Researcher: The starting design is an 85-residue minibinder: SEEELIELVKYLERRFQIYVTEEDLDEAVRTIRRLGPEEKAELLALARRVLELLERAEGEGEEAMRPARDAFGDMYEFLWEHRNQ

Its target is a DUF306 domain-containing protein from Cetobacterium: MKKLLLFLITTMLFVGCFGKKEDISSQIIGNTYILQGVLPESEIDINFEKDKVSGTSSVNRYFANYTLEGNKISIQEPGSTRMMGPENLMIQEQEYLKNLKDSKEIEVTKDGIILLTNSGVKLNFVKK

Predicted complex (target, then binder):
């Protein structure tokens, strides 16, 4: 009894200590991901570097620092260019940047990533 | 020259951005002055590409401006990446 219990505890500690070996950072850094469900004449994308994201947000180019711990992502207030474009594309851009800033978790999927926001919105990207 | 590059970048900033503050321009100038020769050549190539695409878009309507806006974005990103070197 005591020897079996000790063995189970030791085994569970090893499993816990190893955790998931493939971290999300190593899977996303250097990749470009294209947001799905955007207006036909536009593109929204995200490029991951070690501590920065950047991309096209429909009309403008955006840049932000981020941190990632496990699957918890924190994206700082994006800086961007301030160009004018068609009104529908500007509205889409504002919605995207709002949701991007509100992101709290990242999931790596078979085909790309999902950013989950505090408001419950899911940003579904496919890998370019 | 460095001064010609600075003036080209400032012109493009004013042309593409809805507004540009003095602090925005000062930061761009400081960034350009810190760049090494290869980085200056890279920025000049980016800025010349923006100008070329802007000239092609002249009088062609909003859709023609998209390539020029994209090229401006590339130039701006270069400056942003080098702002704290």
């Amino acid at each position: 009894m005591k020897k079996l219990l000790l063995f189970l505890i030791t085994t569970m500690l090893f499993v816990g200590c190893f955790g998931k070996k493939e971290d999300i950072s190593s899977q996303i850094i250097g990749n470009t991901y294209i947001l799905q469900g955007v207006l036909p004449e536009s593109e929204i994308d995200i490029n991951f570097e070690k501590d920065k994201v950047s991309g096209t947000s429909s009309v403008n180019r955006y840049f932000a620092n981020y941190t990632l711990e496990g699957n918890k992502i924190s994206i700082q207030e994006p800086g961007s260019t301030r160009m004018m474009g068609p009104e529908n594309l500007m509205i889409q851009e504002q919605e995207y940047l709002k949701n991007l800033k509100d992101s709290k978790e990242i999931e790596v999927t078979k085909d790309g990533i999902i950013l989950l926001t505090n408001s419950g919105v899911k940003l579904n990207f496919v890998k370019k | 020259s460095e001064e010609e590059l600075i003036e080209l970048v400032k012109y493009l900033e004013r042309r593409f951005q809805i507004y540009v503050t003095e602090e925005d321009l000062d930061e761009a100038v400081r960034t350009i002055r810190r760049l090494g020769p290869e980085e200056k050549a890279e920025l000049l190539a980016l800025a010349r590409r923006v100008l070329e695409l802007l000239e092609r878009a002249e009088g062609e309507g909003e859709e023609a401006m998209r390539p020029a806006r994209d090229a401006f974005g590339d130039m701006y990103e270069f400056l942003w990446e080098h702002r704290n070197q």

How does the binder sit?

Modeller: All structures and outcomes here are computed predictions, untested by experiment. The binder's loop after helix 1 lies along a target loop: Gln17, Ile18 and Tyr19 hydrogen-bond with target Arg82, and Asp24 of helix 2 forms a salt bridge to it. On binder helix 4, Phe72, Tyr76 and Trp80 cover a surface including target Thr81, Phe63 and Lys52, while Asp74 and Glu77 pair with target Arg61.

Researcher: True or false: p.Gln17Tyr with p.Arg69Tyr would boost the binder's affinity.

Modeller: False; predicted affinity falls sharply. Originally, Gln17 hydrogen-bonds to the backbone of target Arg82, and Arg69 of helix 4 rests against target Met83. The mutant cannot be placed reliably, so its contacts are unknown and neither substitution can be singled out.

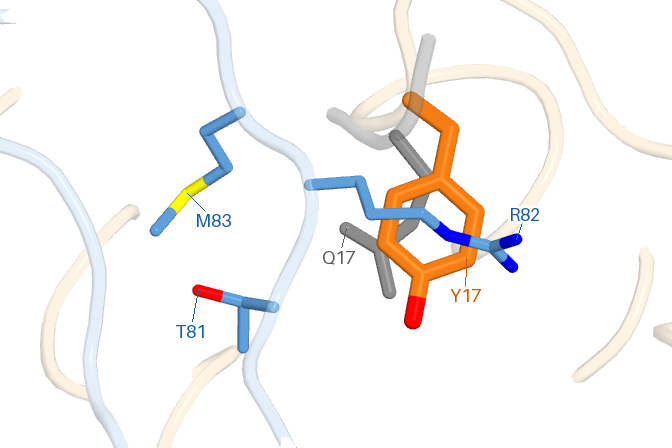
Binder p.Gln17Tyr is shown with the old side chain gray, the new one orange, and target Thr81, Arg82 and Met83 blue. Each close-up shows one of several predicted models, with close polar atoms joined by dashes; the text follows the consensus of the predictions, so the two can differ.

Researcher: Is p.Tyr76Gly with p.Glu77Asp deleterious to binding?

Modeller: Yes, it is predicted to be. Glycine gives up the ring that lies against target Phe63 and Thr81. The shorter Asp77 keeps the salt bridge to target Arg61 but no longer touches Phe63. Lost packing probably matters, and glycine may also loosen helix 4.

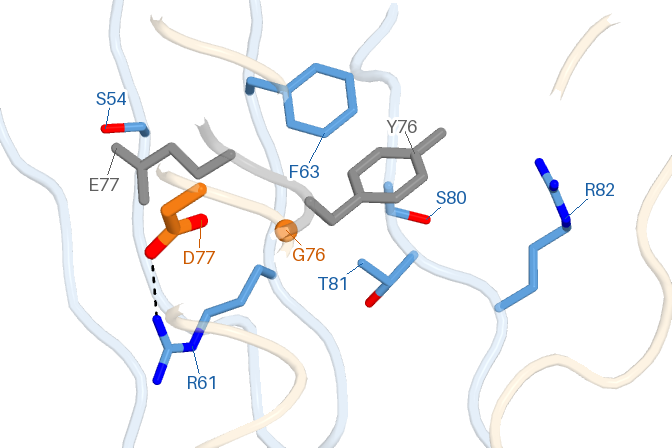
Binder p.Tyr76Gly and p.Glu77Asp appear with target Arg61, Phe63 and Thr81.

Researcher: Say whether p.Glu62His with p.Gly73Arg raises binding.

Modeller: It doesn't; it greatly lowers predicted binding. On the starting helix 4, Glu62 touches target Pro86 and Gly73 grazes target Arg61. An arginine at 73 could crowd and repel Arg61, but that is conjecture, since the substitutions come together and the mutant's placement is uncertain.

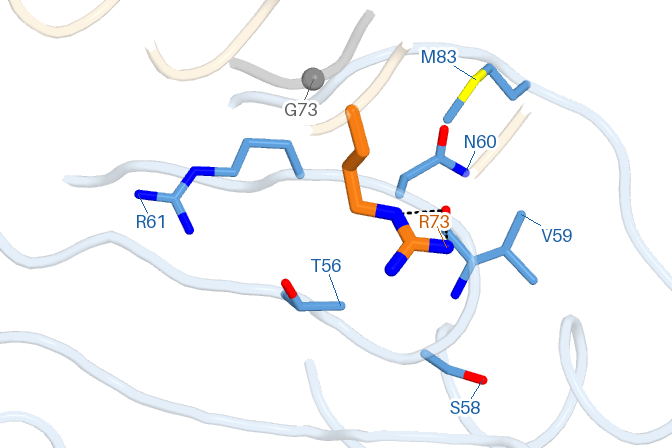
Binder p.Gly73Arg appears with target Asn60, Arg61 and Met83.

Researcher: True or false: p.Ile18Tyr with p.Gly36Ser would boost affinity.

Modeller: True, predicted affinity goes up, making this the incumbent, the design that further substitutions build on. Tyr18 keeps the backbone-to-backbone hydrogen bond with target Arg82, while its packing narrows from target Arg82, Met83 and Met84 to Met84 alone. Loop position 36 stays off the interface. Binder Glu81 gains contact with target Lys52, and Tyr19 loses its hold on Arg82. An aromatic ring may suit methionine, but neither substitution is tested alone.

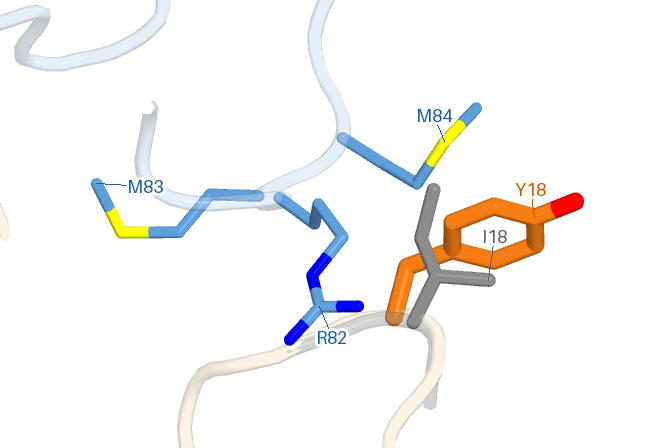
Binder p.Ile18Tyr appears with target Arg82, Met83 and Met84.

Researcher: Is p.Tyr19Pro deleterious?

Modeller: No, it is predicted to be neutral, so the incumbent stays. Tyr19 only brushes target Arg82, whereas Pro19 hydrogen-bonds to it through the backbone. Gains may be offset elsewhere, as binder Trp80 leaves target Ala64 and Glu81 leaves target Lys52.

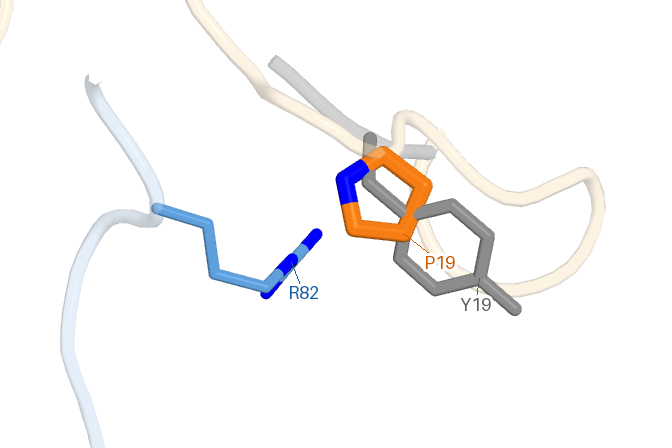
Binder p.Tyr19Pro appears with target Arg82.

Researcher: Say whether p.Phe72Met raises binding.

Modeller: It doesn't; it lowers modelled binding. Phe72 on helix 4 rests on target Thr81, while methionine contacts target Met83 instead. A rigid, flat ring may fill this spot better than a flexible chain.

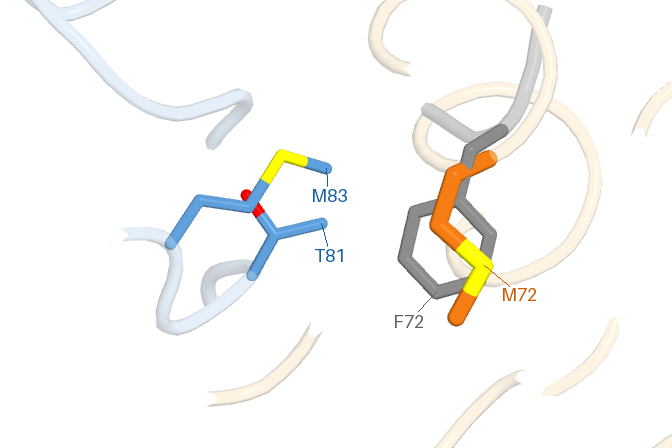
Binder p.Phe72Met appears with target Thr81 and Met83.

Researcher: True or false: p.Glu38Arg would boost affinity.

Modeller: False; predicted affinity stays level, and Glu38 remains. Neither side chain at this helix 3 position makes lasting contact with the target, which probably explains why reversing the charge matters so little.

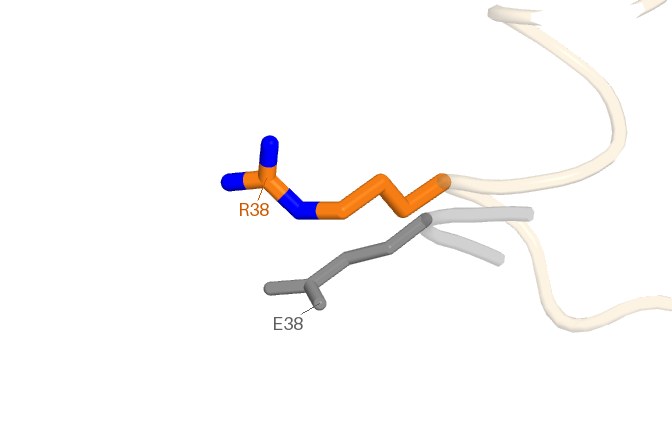
Binder p.Glu38Arg is shown with no target residue close enough to draw.

Researcher: Is p.Tyr19Glu deleterious?

Modeller: No; it is predicted to be advantageous, and joins the incumbent. The tyrosine's glancing contact with target Arg82 disappears, and glutamate finds no stable partner. Binder Gln17 also leaves target Thr81, and Glu81 leaves target Lys52. These contacts don't explain the gain, though negative charge in the vicinity of Arg82 might help.

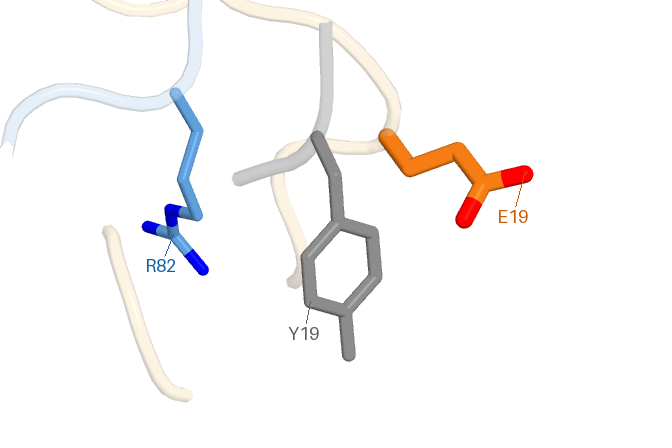
Binder p.Tyr19Glu appears with target Arg82.

Researcher: Say whether p.Tyr18Arg with p.Asp24Asn raises binding.

Modeller: It doesn't; computed binding drops. Arg18 keeps the backbone bond to target Arg82 and the contact with target Met84, and now lies against Arg82 as well. Asn24 replaces a salbridge to Arg82 with a hydrogen bond. Adding positive charge and removing negative charge beside an arginine could each be costly.

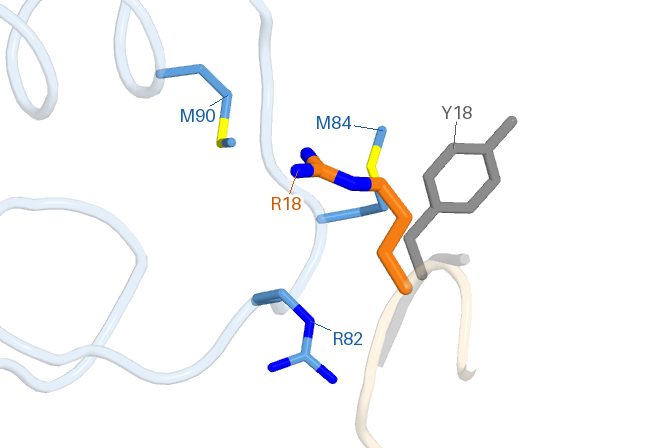
Binder p.Tyr18Arg appears with target Arg82, Met84 and Met90.

Researcher: True or false: p.Asp70Tyr with p.Glu77Tyr would boost affinity.

Modeller: False; predicted affinity goes down. On helix 4, Tyr70 retains the backbone hydrogen bond to target Arg61 and adds packing there. Tyr77 still touches target Phe63 and turns a like-charge encounter with target Glu49 into a hydrogen bond, but forfeits the salt bridges to target Lys52 and Arg61. The lost attraction plausibly outweighs the gains.

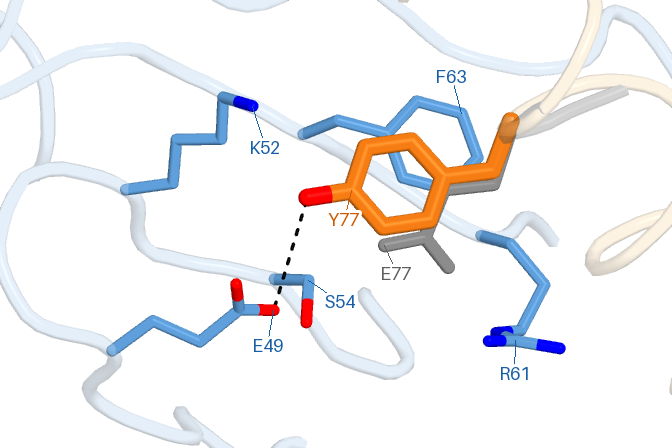
Binder p.Glu77Tyr appears with target Glu49, Lys52, Arg61 and Phe63.

Researcher: Is p.Phe16Met deleterious?

Modeller: Yes, deleterious in the prediction. Phe16 on helix 1 only skims target Arg82 and Met83, and methionine settles against Met83. Elsewhere, binder Glu77 loses its salt bridge to target Lys52, and binder Glu63 nears the like-charged target Glu41. The phenylalanine may help set how the whole binder sits.

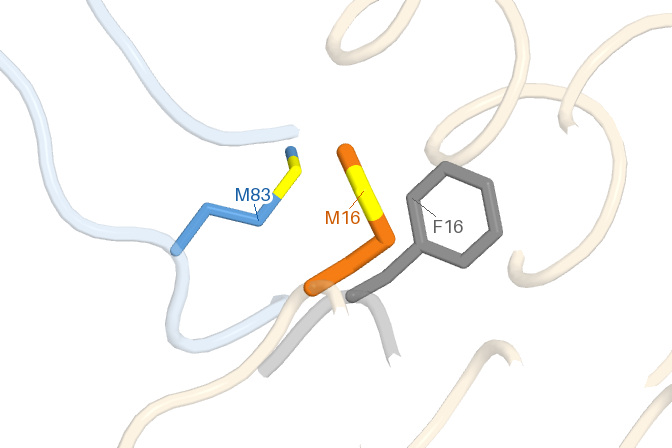
Binder p.Phe16Met appears with target Met83.

Researcher: Say whether p.Thr31Ile raises binding.

Modeller: It does in the prediction, and this mutant becomes the incumbent. Neither residue at this helix 2 position engages the target, though binder Arg83 gains a hydrogen bond to target Asn65. The effect is presumably indirect, perhaps through better packing within the binder.

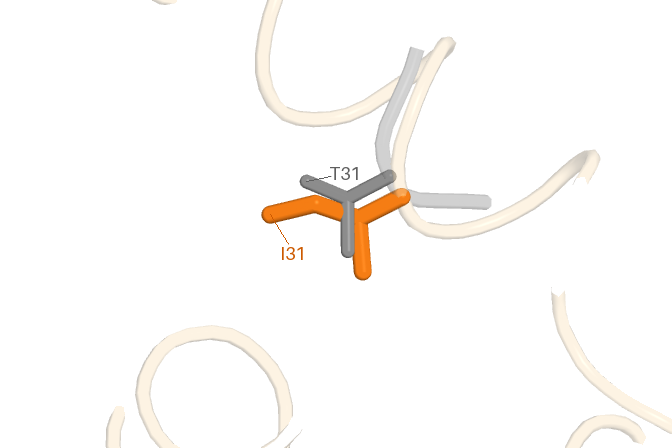
Binder p.Thr31Ile is shown with no target residue close enough to draw.

Researcher: True or false: p.Arg83Tyr would boost affinity.

Modeller: False; predicted affinity drops steeply. In the binder's tail loop, Arg83 hydrogen-bonds to target Asn65, while tyrosine makes no lasting contact. Binder Phe72 also leaves target Thr81, and Tyr76 leaves target Ser80, suggesting a disturbance that spreads along helix 4.

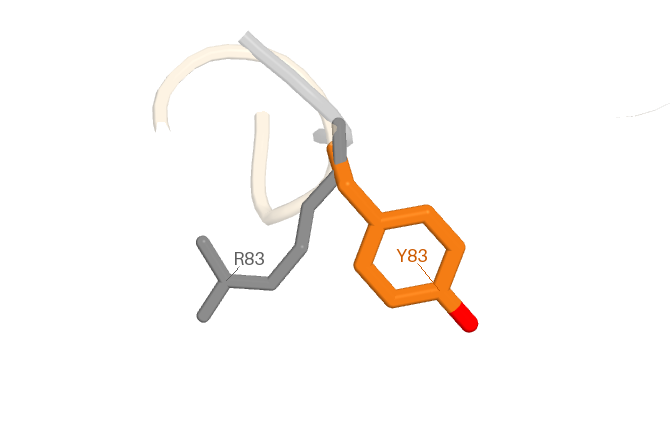
Binder p.Arg83Tyr is shown with the old binder laid onto the new pose and no target residue close enough to draw.

Researcher: Is p.Asp74Gln deleterious?

Modeller: Yes, it is predicted to weaken binding. Asp74 on helix 4 forms a salt bridge with target Arg61, which neutral glutamine hardly contacts. The hydrogen bonds from binder Asp70 to Arg61 and from binder Arg83 to target Asn65 also go. The charge seems to help anchor this helix.

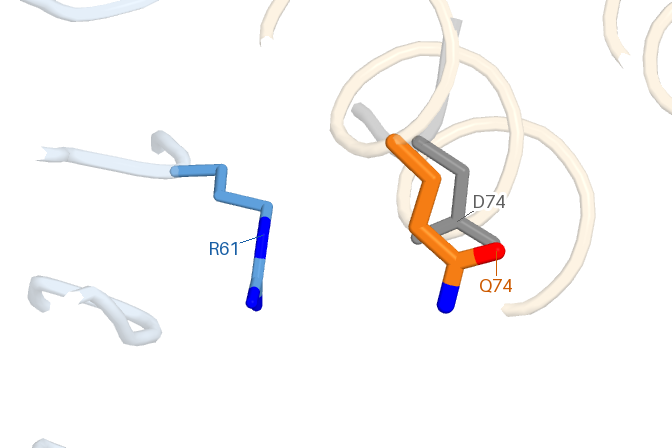
Binder p.Asp74Gln appears with target Arg61.

Researcher: Say whether p.Gln17Tyr with p.Trp80Phe raises binding.

Modeller: It doesn't; predicted binding is far weaker. Tyr17 lies against target Thr81, Arg82 and Met83 but lacks glutamine's hydrogen bond to the Arg82 backbone. The smaller Phe80 loses tryptophan's packing with target Lys52, Phe63 and Ala64. Both mutants carrying Tyr17 fare very poorly, but neither isolates it.

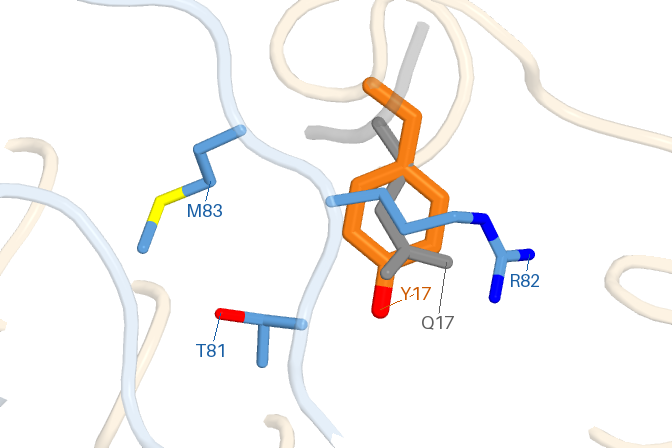
Binder p.Gln17Tyr appears with target Thr81, Arg82 and Met83.

Researcher: True or false: p.Ile31Val would boost affinity.

Modeller: False; predicted affinity stays level, so Ile31 remains. Valine, like isoleucine, stays off the target. Both are branched and hydrophobic, so they may serve helix 2 similarly.

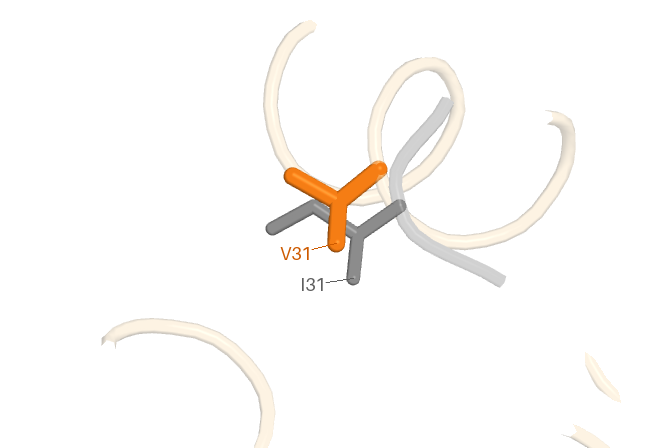
Binder p.Ile31Val is shown with no target residue close enough to draw.

Researcher: Which design comes out best overall?

Modeller: The incumbent carrying p.Ile18Tyr, p.Tyr19Glu, p.Thr31Ile and p.Gly36Ser. It is predicted to bind far better than the starting design, with a confidently modelled interface.

Its sequence is: SEEELIELVKYLERRFQYEVTEEDLDEAVRIIRRLSPEEKAELLALARRVLELLERAEGEGEEAMRPARDAFGDMYEFLWEHRNQ

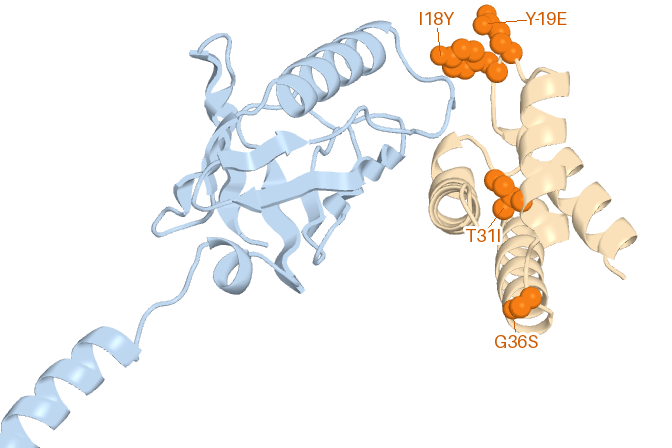
The final complex shows the target in pale blue and the binder in pale orange, with side chains that differ from the start as orange spheres.

Researcher: What does this target want from a binder?

Modeller: The predictions favor a loop that hydrogen-bonds to the backbone of target Arg82, here through Gln17 and Tyr18, with acidic Asp24 meeting the arginine's charge. In the final design, binder Phe16 rests on target Met83, and Tyr18 spans target Arg82 to Met84.

On helix 4, they favor aromatic Phe72, Tyr76 and Trp80 over the surface around target Thr81 and Phe63. They also favor acids: Asp74 and Glu77 for target Arg61, and Glu77 and Glu81 for target Lys52. Beyond that helix, binder Arg83 reaches target Asn65. Away from direct contact, glutamate at binder position 19 and a branched hydrophobic residue at 31 are preferred.

The predictions argue against shrinking the aromatic side chains, neutralizing the salt-bridging acids, putting tyrosine at binder position 17 or 83, and adding positive charge near target Arg61 or Arg82. Of these warnings, those for binder Phe16, Phe72, Asp74 and Arg83 rest on single substitutions; the others come from paired substitutions and are less certain.